Researcher: This site on phosphoribosyl-AMP cyclohydrolase from Actinomycetota mixes hydrophobic side chains with charges of both signs, so a binder must cover greasy surface without stranding polar groups.

The target is: MNELEEGTRLTLDFDKLAGVAATGARVVPVVLQDAGSGEVLFIGYANDQALKATLEERIAVLWSTSRNELWRKGATSGDVLALVDVRVNCEQNSLLYLVDRTTGGACHTNLPSGEARPTCYYRSVTDETTLRHLLQ

The starting nanobody is: EVQLVESGGGLVQPGGSLTLSCAASGFTVGDYRMAWYRQAPGKKRELVAGIYSDDHTYYMDSVKGRFTISRDNAKNSVYLQMNSLRAEDTAVYYCAATDLGAIPRRYWGQGTLVTVSS

Modeller: Every structure and outcome here is a computed prediction, untested by experiment. Numbering is sequential along each chain, without an antibody scheme. Initially, the binder's Arg33 in CDR1 and Arg106 in CDR3 form salt bridges with target Asp100. Its Asp54 in CDR2 pairs with target Arg58, and its framework Lys44 with target Glu115.

Researcher: Does the Leu100Tyr mutant lose affinity for the target?

Modeller: No, it gains predicted affinity and becomes the current lead. Either CDR3 residue rests against target Asp85 and hydrogen-bonds through its backbone to target Arg87. Elsewhere, binder Arg33 gains a hydrogen bond to the target's Leu83 backbone, and binder His56 meets target Glu56, so the benefit may be indirect.

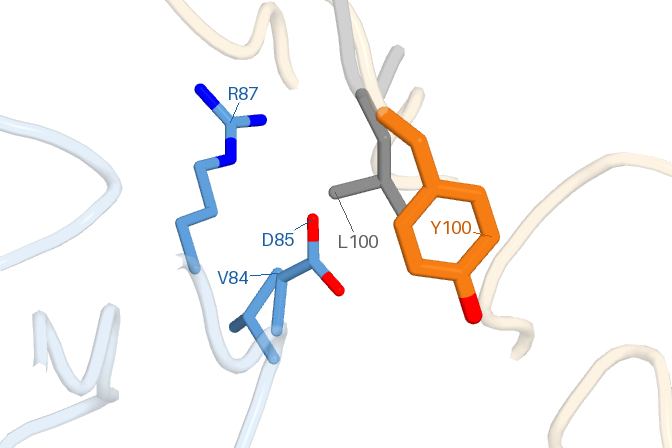
Leu100Tyr, old side chain gray and new orange, with target Val84, Asp85 and Arg87 in blue. In every panel, a dashed line is a polar contact in that particular model; the text goes by what most predictions agree on, which may be fewer bonds.

Researcher: Does Thr98Trp/Arg106His show enhanced affinity over the current lead?

Modeller: No, predicted affinity is greatly diminished, and no reliable pose emerges. In CDR3, Thr98 only grazes target Val84, while Arg106 pairs with target Asp100. Added bulk, lost charge or both could be responsible.

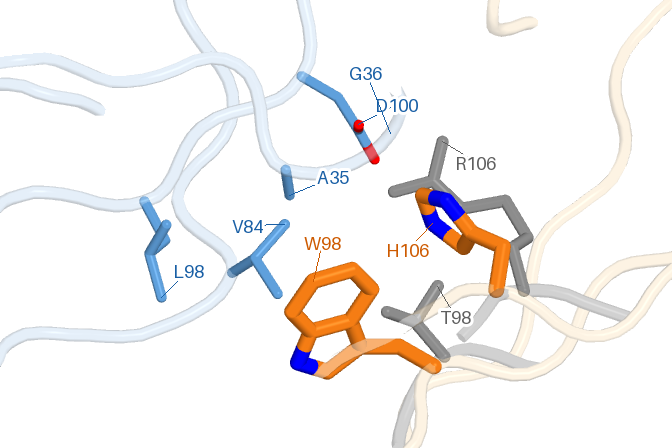
Thr98Trp/Arg106His near target Val84 and Asp100.

Researcher: Would Tyr100Gly/Ala102Tyr make a stronger or weaker binder?

Modeller: Weaker, by prediction. Glycine gives up the packing against target Asp85 and the backbone bond to target Arg87, while binder position 102 keeps its own bond to that arginine. Glycine may loosen CDR3, though neither swap is tested alone.

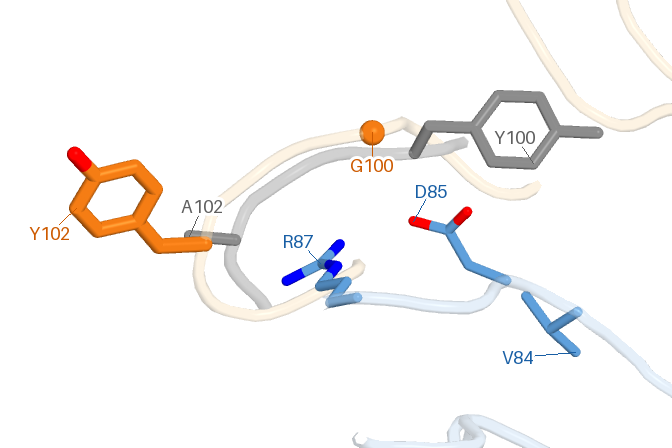
Tyr100Gly/Ala102Tyr beside target Asp85 and Arg87.

Researcher: Should His56Ser/Tyr58Phe go into affinity maturation?

Modeller: Optional; predicted binding seems unaffected, and the lead stands. In CDR2, His56 packs against and hydrogen-bonds to target Glu56 and Arg58, whereas serine keeps only the Arg58 bond. Phe58 extends its position's contact from target Ile59 to Val80, Ala82 and Thr102. Losses and gains may cancel.

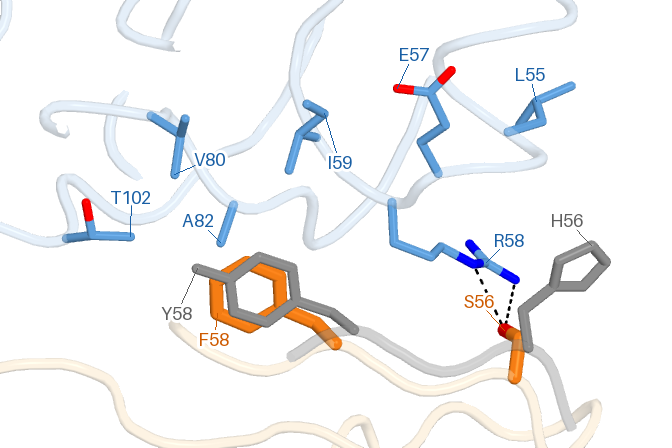
His56Ser/Tyr58Phe with target Arg58, Ile59, Val80 and Ala82.

Researcher: Does His56Phe lose affinity?

Modeller: Yes, modelled affinity is lost. Phenylalanine lies against target Glu57 and Arg58 but cannot make histidine's side-chain hydrogen bonds, which probably matters on this charged patch. Binder Arg33 also loses its bond to target Leu83, and binder Tyr58 leaves target Ile59.

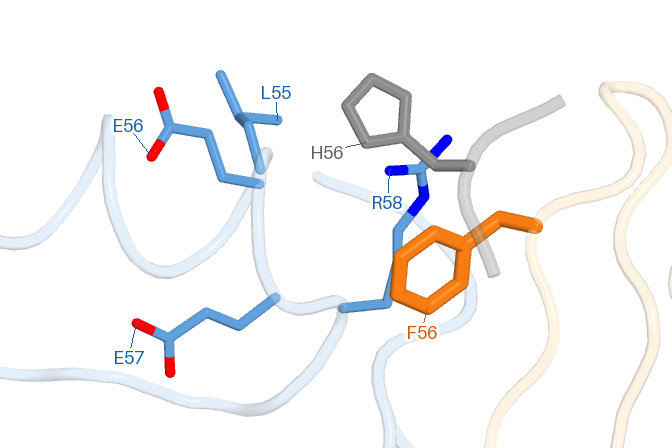
His56Phe beside target Glu56, Glu57 and Arg58.

Researcher: Does His56Pro/Tyr100Leu enhance affinity over the lead?

Modeller: No, expected affinity is diminished. Proline touches target Arg58 without histidine's hydrogen bonds. Leucine keeps the packing on target Asp85 but undoes the earlier favorable swap, and binder Arg33's bond to target Leu83 disappears. Either change could contribute.

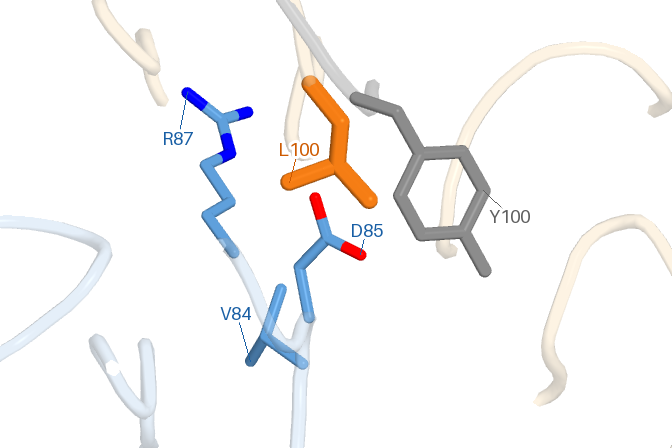
Tyr100Leu with target Val84, Asp85 and Arg87.

Researcher: Would you call His56Ser/Ala102Val stronger or weaker?

Modeller: Stronger, as modelled, and both swaps enter the current lead. Ser56 keeps a hydrogen bond to target Arg58 while releasing target Glu56. Val102, like alanine, bonds through its backbone to target Arg87. These contacts don't explain the gain.

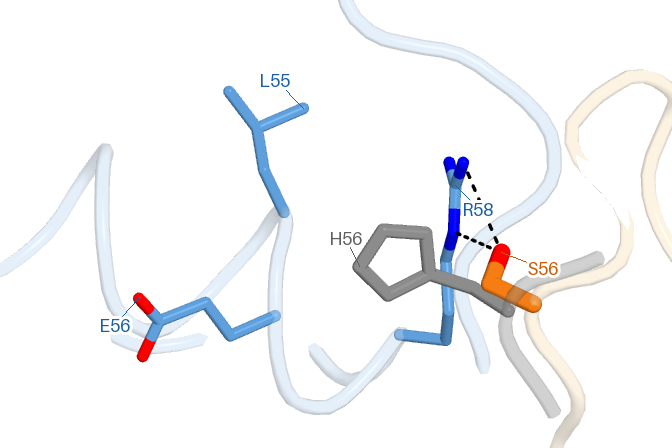
His56Ser near target Glu56 and Arg58.

Researcher: Should Tyr100Lys/Arg106Ser be taken forward?

Modeller: No; it seems to undermine predicted binding severely, leaving the binder's placement uncertain. It removes both the ring lying on target Val84 and Asp85 and a salt bridge to target Asp100. Either loss could matter.

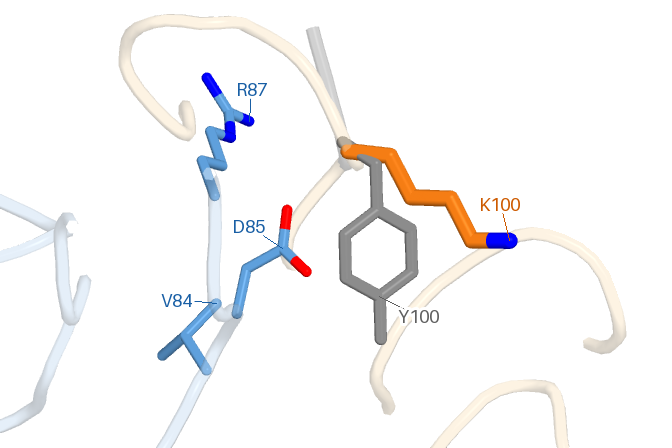
Tyr100Lys, laid onto the earlier design's pose, with target Val84, Asp85 and Arg87.

Researcher: Does the Tyr58Phe/Tyr100Phe mutant lose affinity?

Modeller: Yes, computed affinity falls. Phe58 adds target Val80 and Thr102 to the existing Ile59 and Ala82 contacts. Phe100 still covers target Val84 and Asp85 but loses the backbone bond to Arg87. Perhaps removing that ring's hydroxyl shifts CDR3, though the swaps aren't separated.

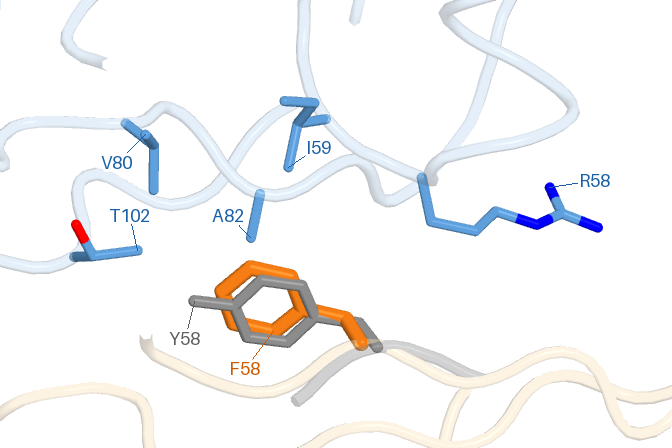
Tyr58Phe among target Ile59, Val80, Ala82 and Thr102.

Researcher: Does Asp54Ser/Pro104Ser show enhanced affinity?

Modeller: No, it is sharply diminished in the prediction. In CDR3, Ser104 replaces proline's glancing contacts with a hydrogen bond to the target's Ala35 backbone. However, binder position 54 loses its salt bridge to target Arg58, and binder Ser56 and Arg33 lose their bonds to target Arg58 and Leu83 respectively. The new bond apparently cannot compensate.

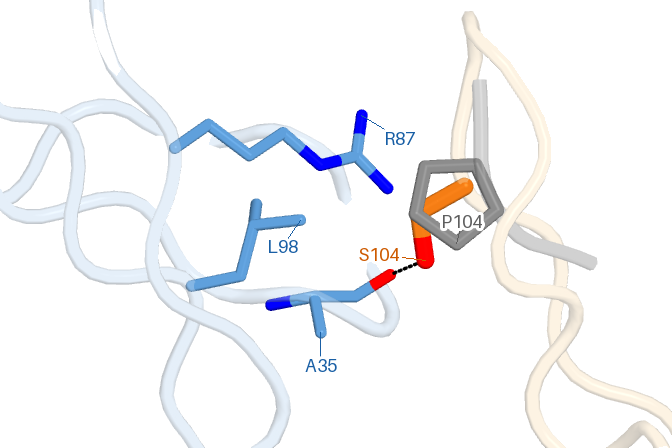
Pro104Ser near target Ala35, Arg87 and Leu98.

Researcher: With Tyr52Asn/Tyr58Phe, is the binder stronger or weaker?

Modeller: Stronger, by prediction, making this the current lead. In CDR2, Asn52 sheds tyrosine's packing on target Arg58 and Leu83 but keeps the bond to the Leu83 backbone. Phe58 again reaches target Val80 and Thr102. Binder Arg33 now leans on target Val84, and framework Leu47 gains packing and a backbone-to-backbone bond with target Thr102. The smaller residues may let the surfaces settle together, but credit belongs to the pair.

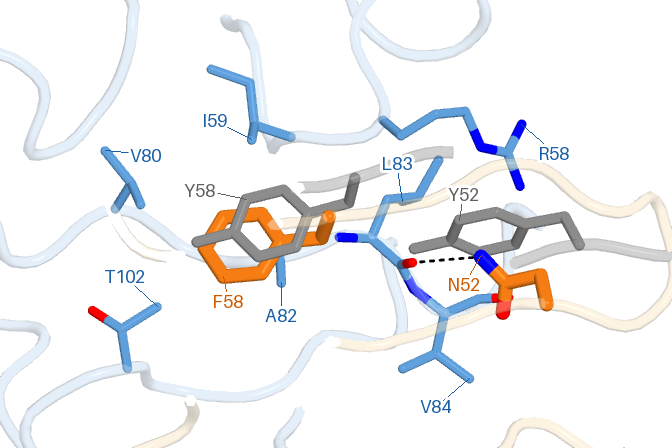
Tyr52Asn/Tyr58Phe with target Ile59, Val80, Leu83 and Thr102.

Researcher: Should Asp54Asn go into affinity maturation?

Modeller: No; it seems to weaken modelled binding. The salt bridge with target Arg58 dwindles to a faint touch. Asparagine is nearly aspartate's shape but neutral, which suggests that the charge matters here.

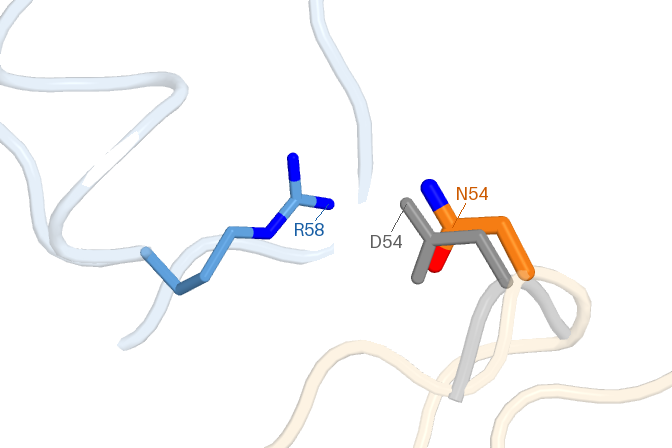
Asp54Asn beside target Arg58.

Researcher: Does Arg33Leu/Ser56Gly lose affinity?

Modeller: Yes, predicted affinity drops steeply, with no dependable pose. Leucine cannot reproduce arginine's salt bridge to target Asp100 or its bond to the Leu83 backbone, and glycine removes the side chain that meets target Arg58. This mutant cannot apportion the damage.

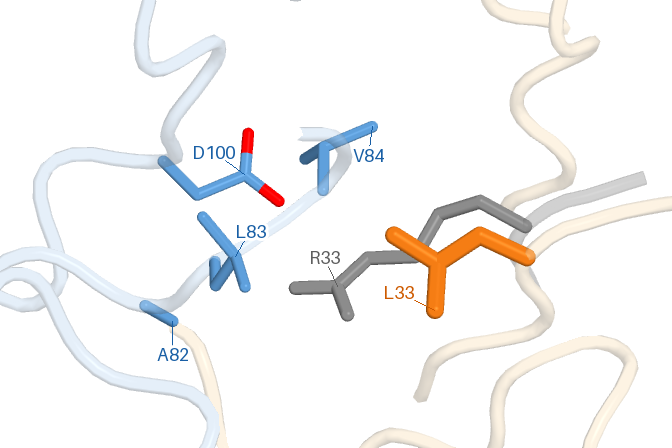
Arg33Leu near target Leu83, Val84 and Asp100.

Researcher: Does Arg33Ile alone enhance affinity over the lead?

Modeller: No, computed affinity is greatly diminished, and the binder cannot be placed with confidence. Isoleucine could in principle cover target Val84, but it offers neither charge nor side-chain hydrogen bonds, so arginine's polar end appears important.

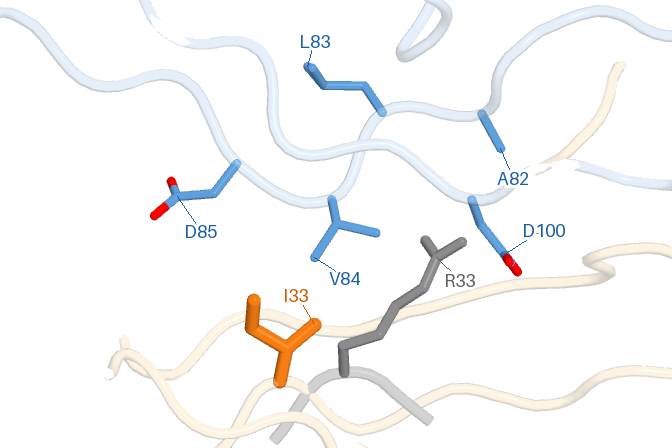
Arg33Ile with target Leu83, Val84 and Asp100.

Researcher: Would Arg33Phe be stronger or weaker?

Modeller: Much weaker, as predicted. The ring retains contact with target Val84 but loses the links to Asp100 and Leu83. Binder Asn52 and Asp54 also lose their bonds to target Leu83 and Arg58 respectively, suggesting that arginine helps position CDR2. Framework Tyr37 and Leu47 now press against target Asp100, but neither can balance its charge.

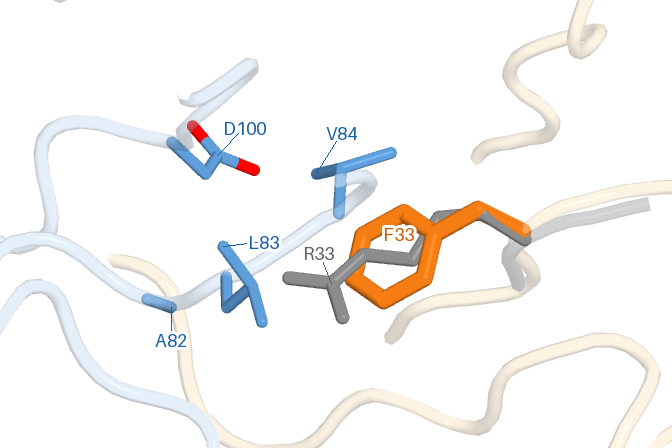
Arg33Phe beside target Leu83, Val84 and Asp100.

Researcher: Should Pro104Trp/Arg106Lys be carried forward?

Modeller: No; expected binding suffers badly, and no trustworthy pose remains. Pro104 only brushes target Ala35, Arg87 and Leu98, while Arg106 rests on target Gly36 and pairs with Asp100. Tryptophan may crowd or reshape the loop, and lysine, though positive, lacks arginine's broad hydrogen-bonding head.

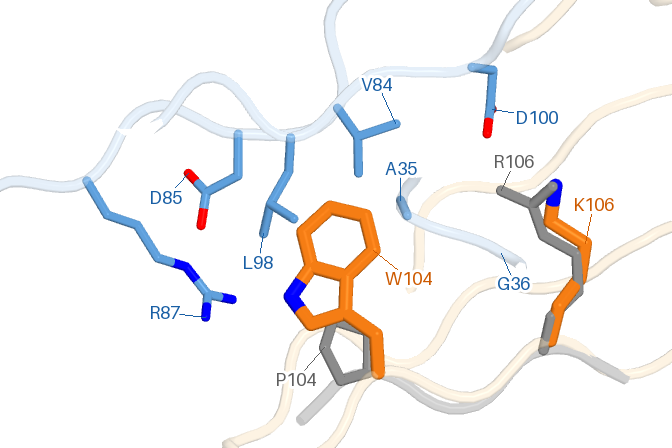
Pro104Trp/Arg106Lys, laid onto the earlier design's pose, with target Ala35, Gly36 and Asp100.

Researcher: Does Asn52Trp/Phe58Thr lose affinity?

Modeller: Yes, the predicted loss is large, and the pose is unresolved. Tryptophan may not fit where asparagine bonds to the target's Leu83 backbone, and threonine is probably too small to span target Ile59, Val80, Ala82 and Thr102.

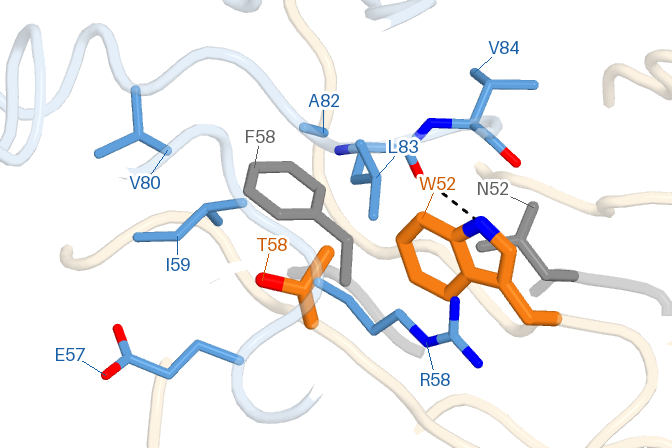
Asn52Trp/Phe58Thr near target Ile59, Val80, Ala82 and Leu83.

Researcher: Which design is best overall?

Modeller: The one carrying Tyr52Asn/His56Ser/Tyr58Phe/Leu100Tyr/Ala102Val. It is predicted to bind far better than the start, with moderate confidence in its interface.

Its sequence is: EVQLVESGGGLVQPGGSLTLSCAASGFTVGDYRMAWYRQAPGKKRELVAGINSDDSTFYMDSVKGRFTISRDNAKNSVYLQMNSLRAEDTAVYYCAATDYGVIPRRYWGQGTLVTVSS

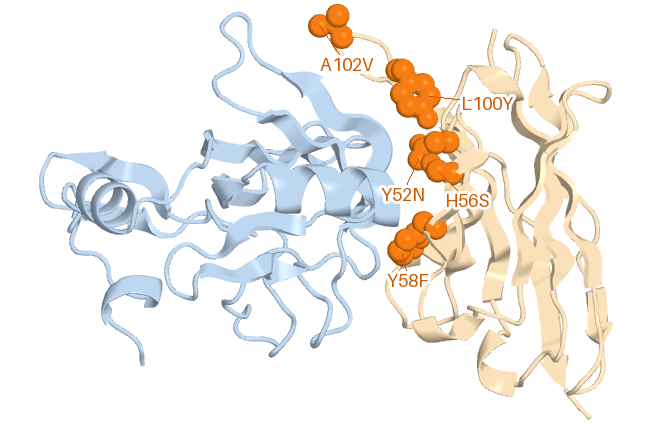
The final complex, target pale blue and binder pale orange, with side chains that differ from the start as orange spheres.

Researcher: What does this target want from a binder?

Modeller: The predictions favor matched charges. The clearest cases are binder Arg33 against target Asp100 and binder Asp54 against target Arg58, both supported by single swaps. Binder Arg106 also looks worth keeping, although it only changes alongside other residues, and the bridge from binder Lys44 to target Glu115 goes untested.

Around those charges, they favor small hydrogen-bonding residues at binder positions 52 and 56, phenylalanine at 58 over the hydrophobic patch, and valine at 102, each supported only in combination. Tyrosine is preferred at binder position 100, covering target Val84 and Asp85 while the CDR3 backbone holds target Arg87.

They disfavor hydrophobic replacements at binder position 33, a neutral residue at 54 and phenylalanine at 56. Every mutant introducing tryptophan also fares badly, though always with a second swap. At this site, extra packing is not expected to repay a lost salt bridge.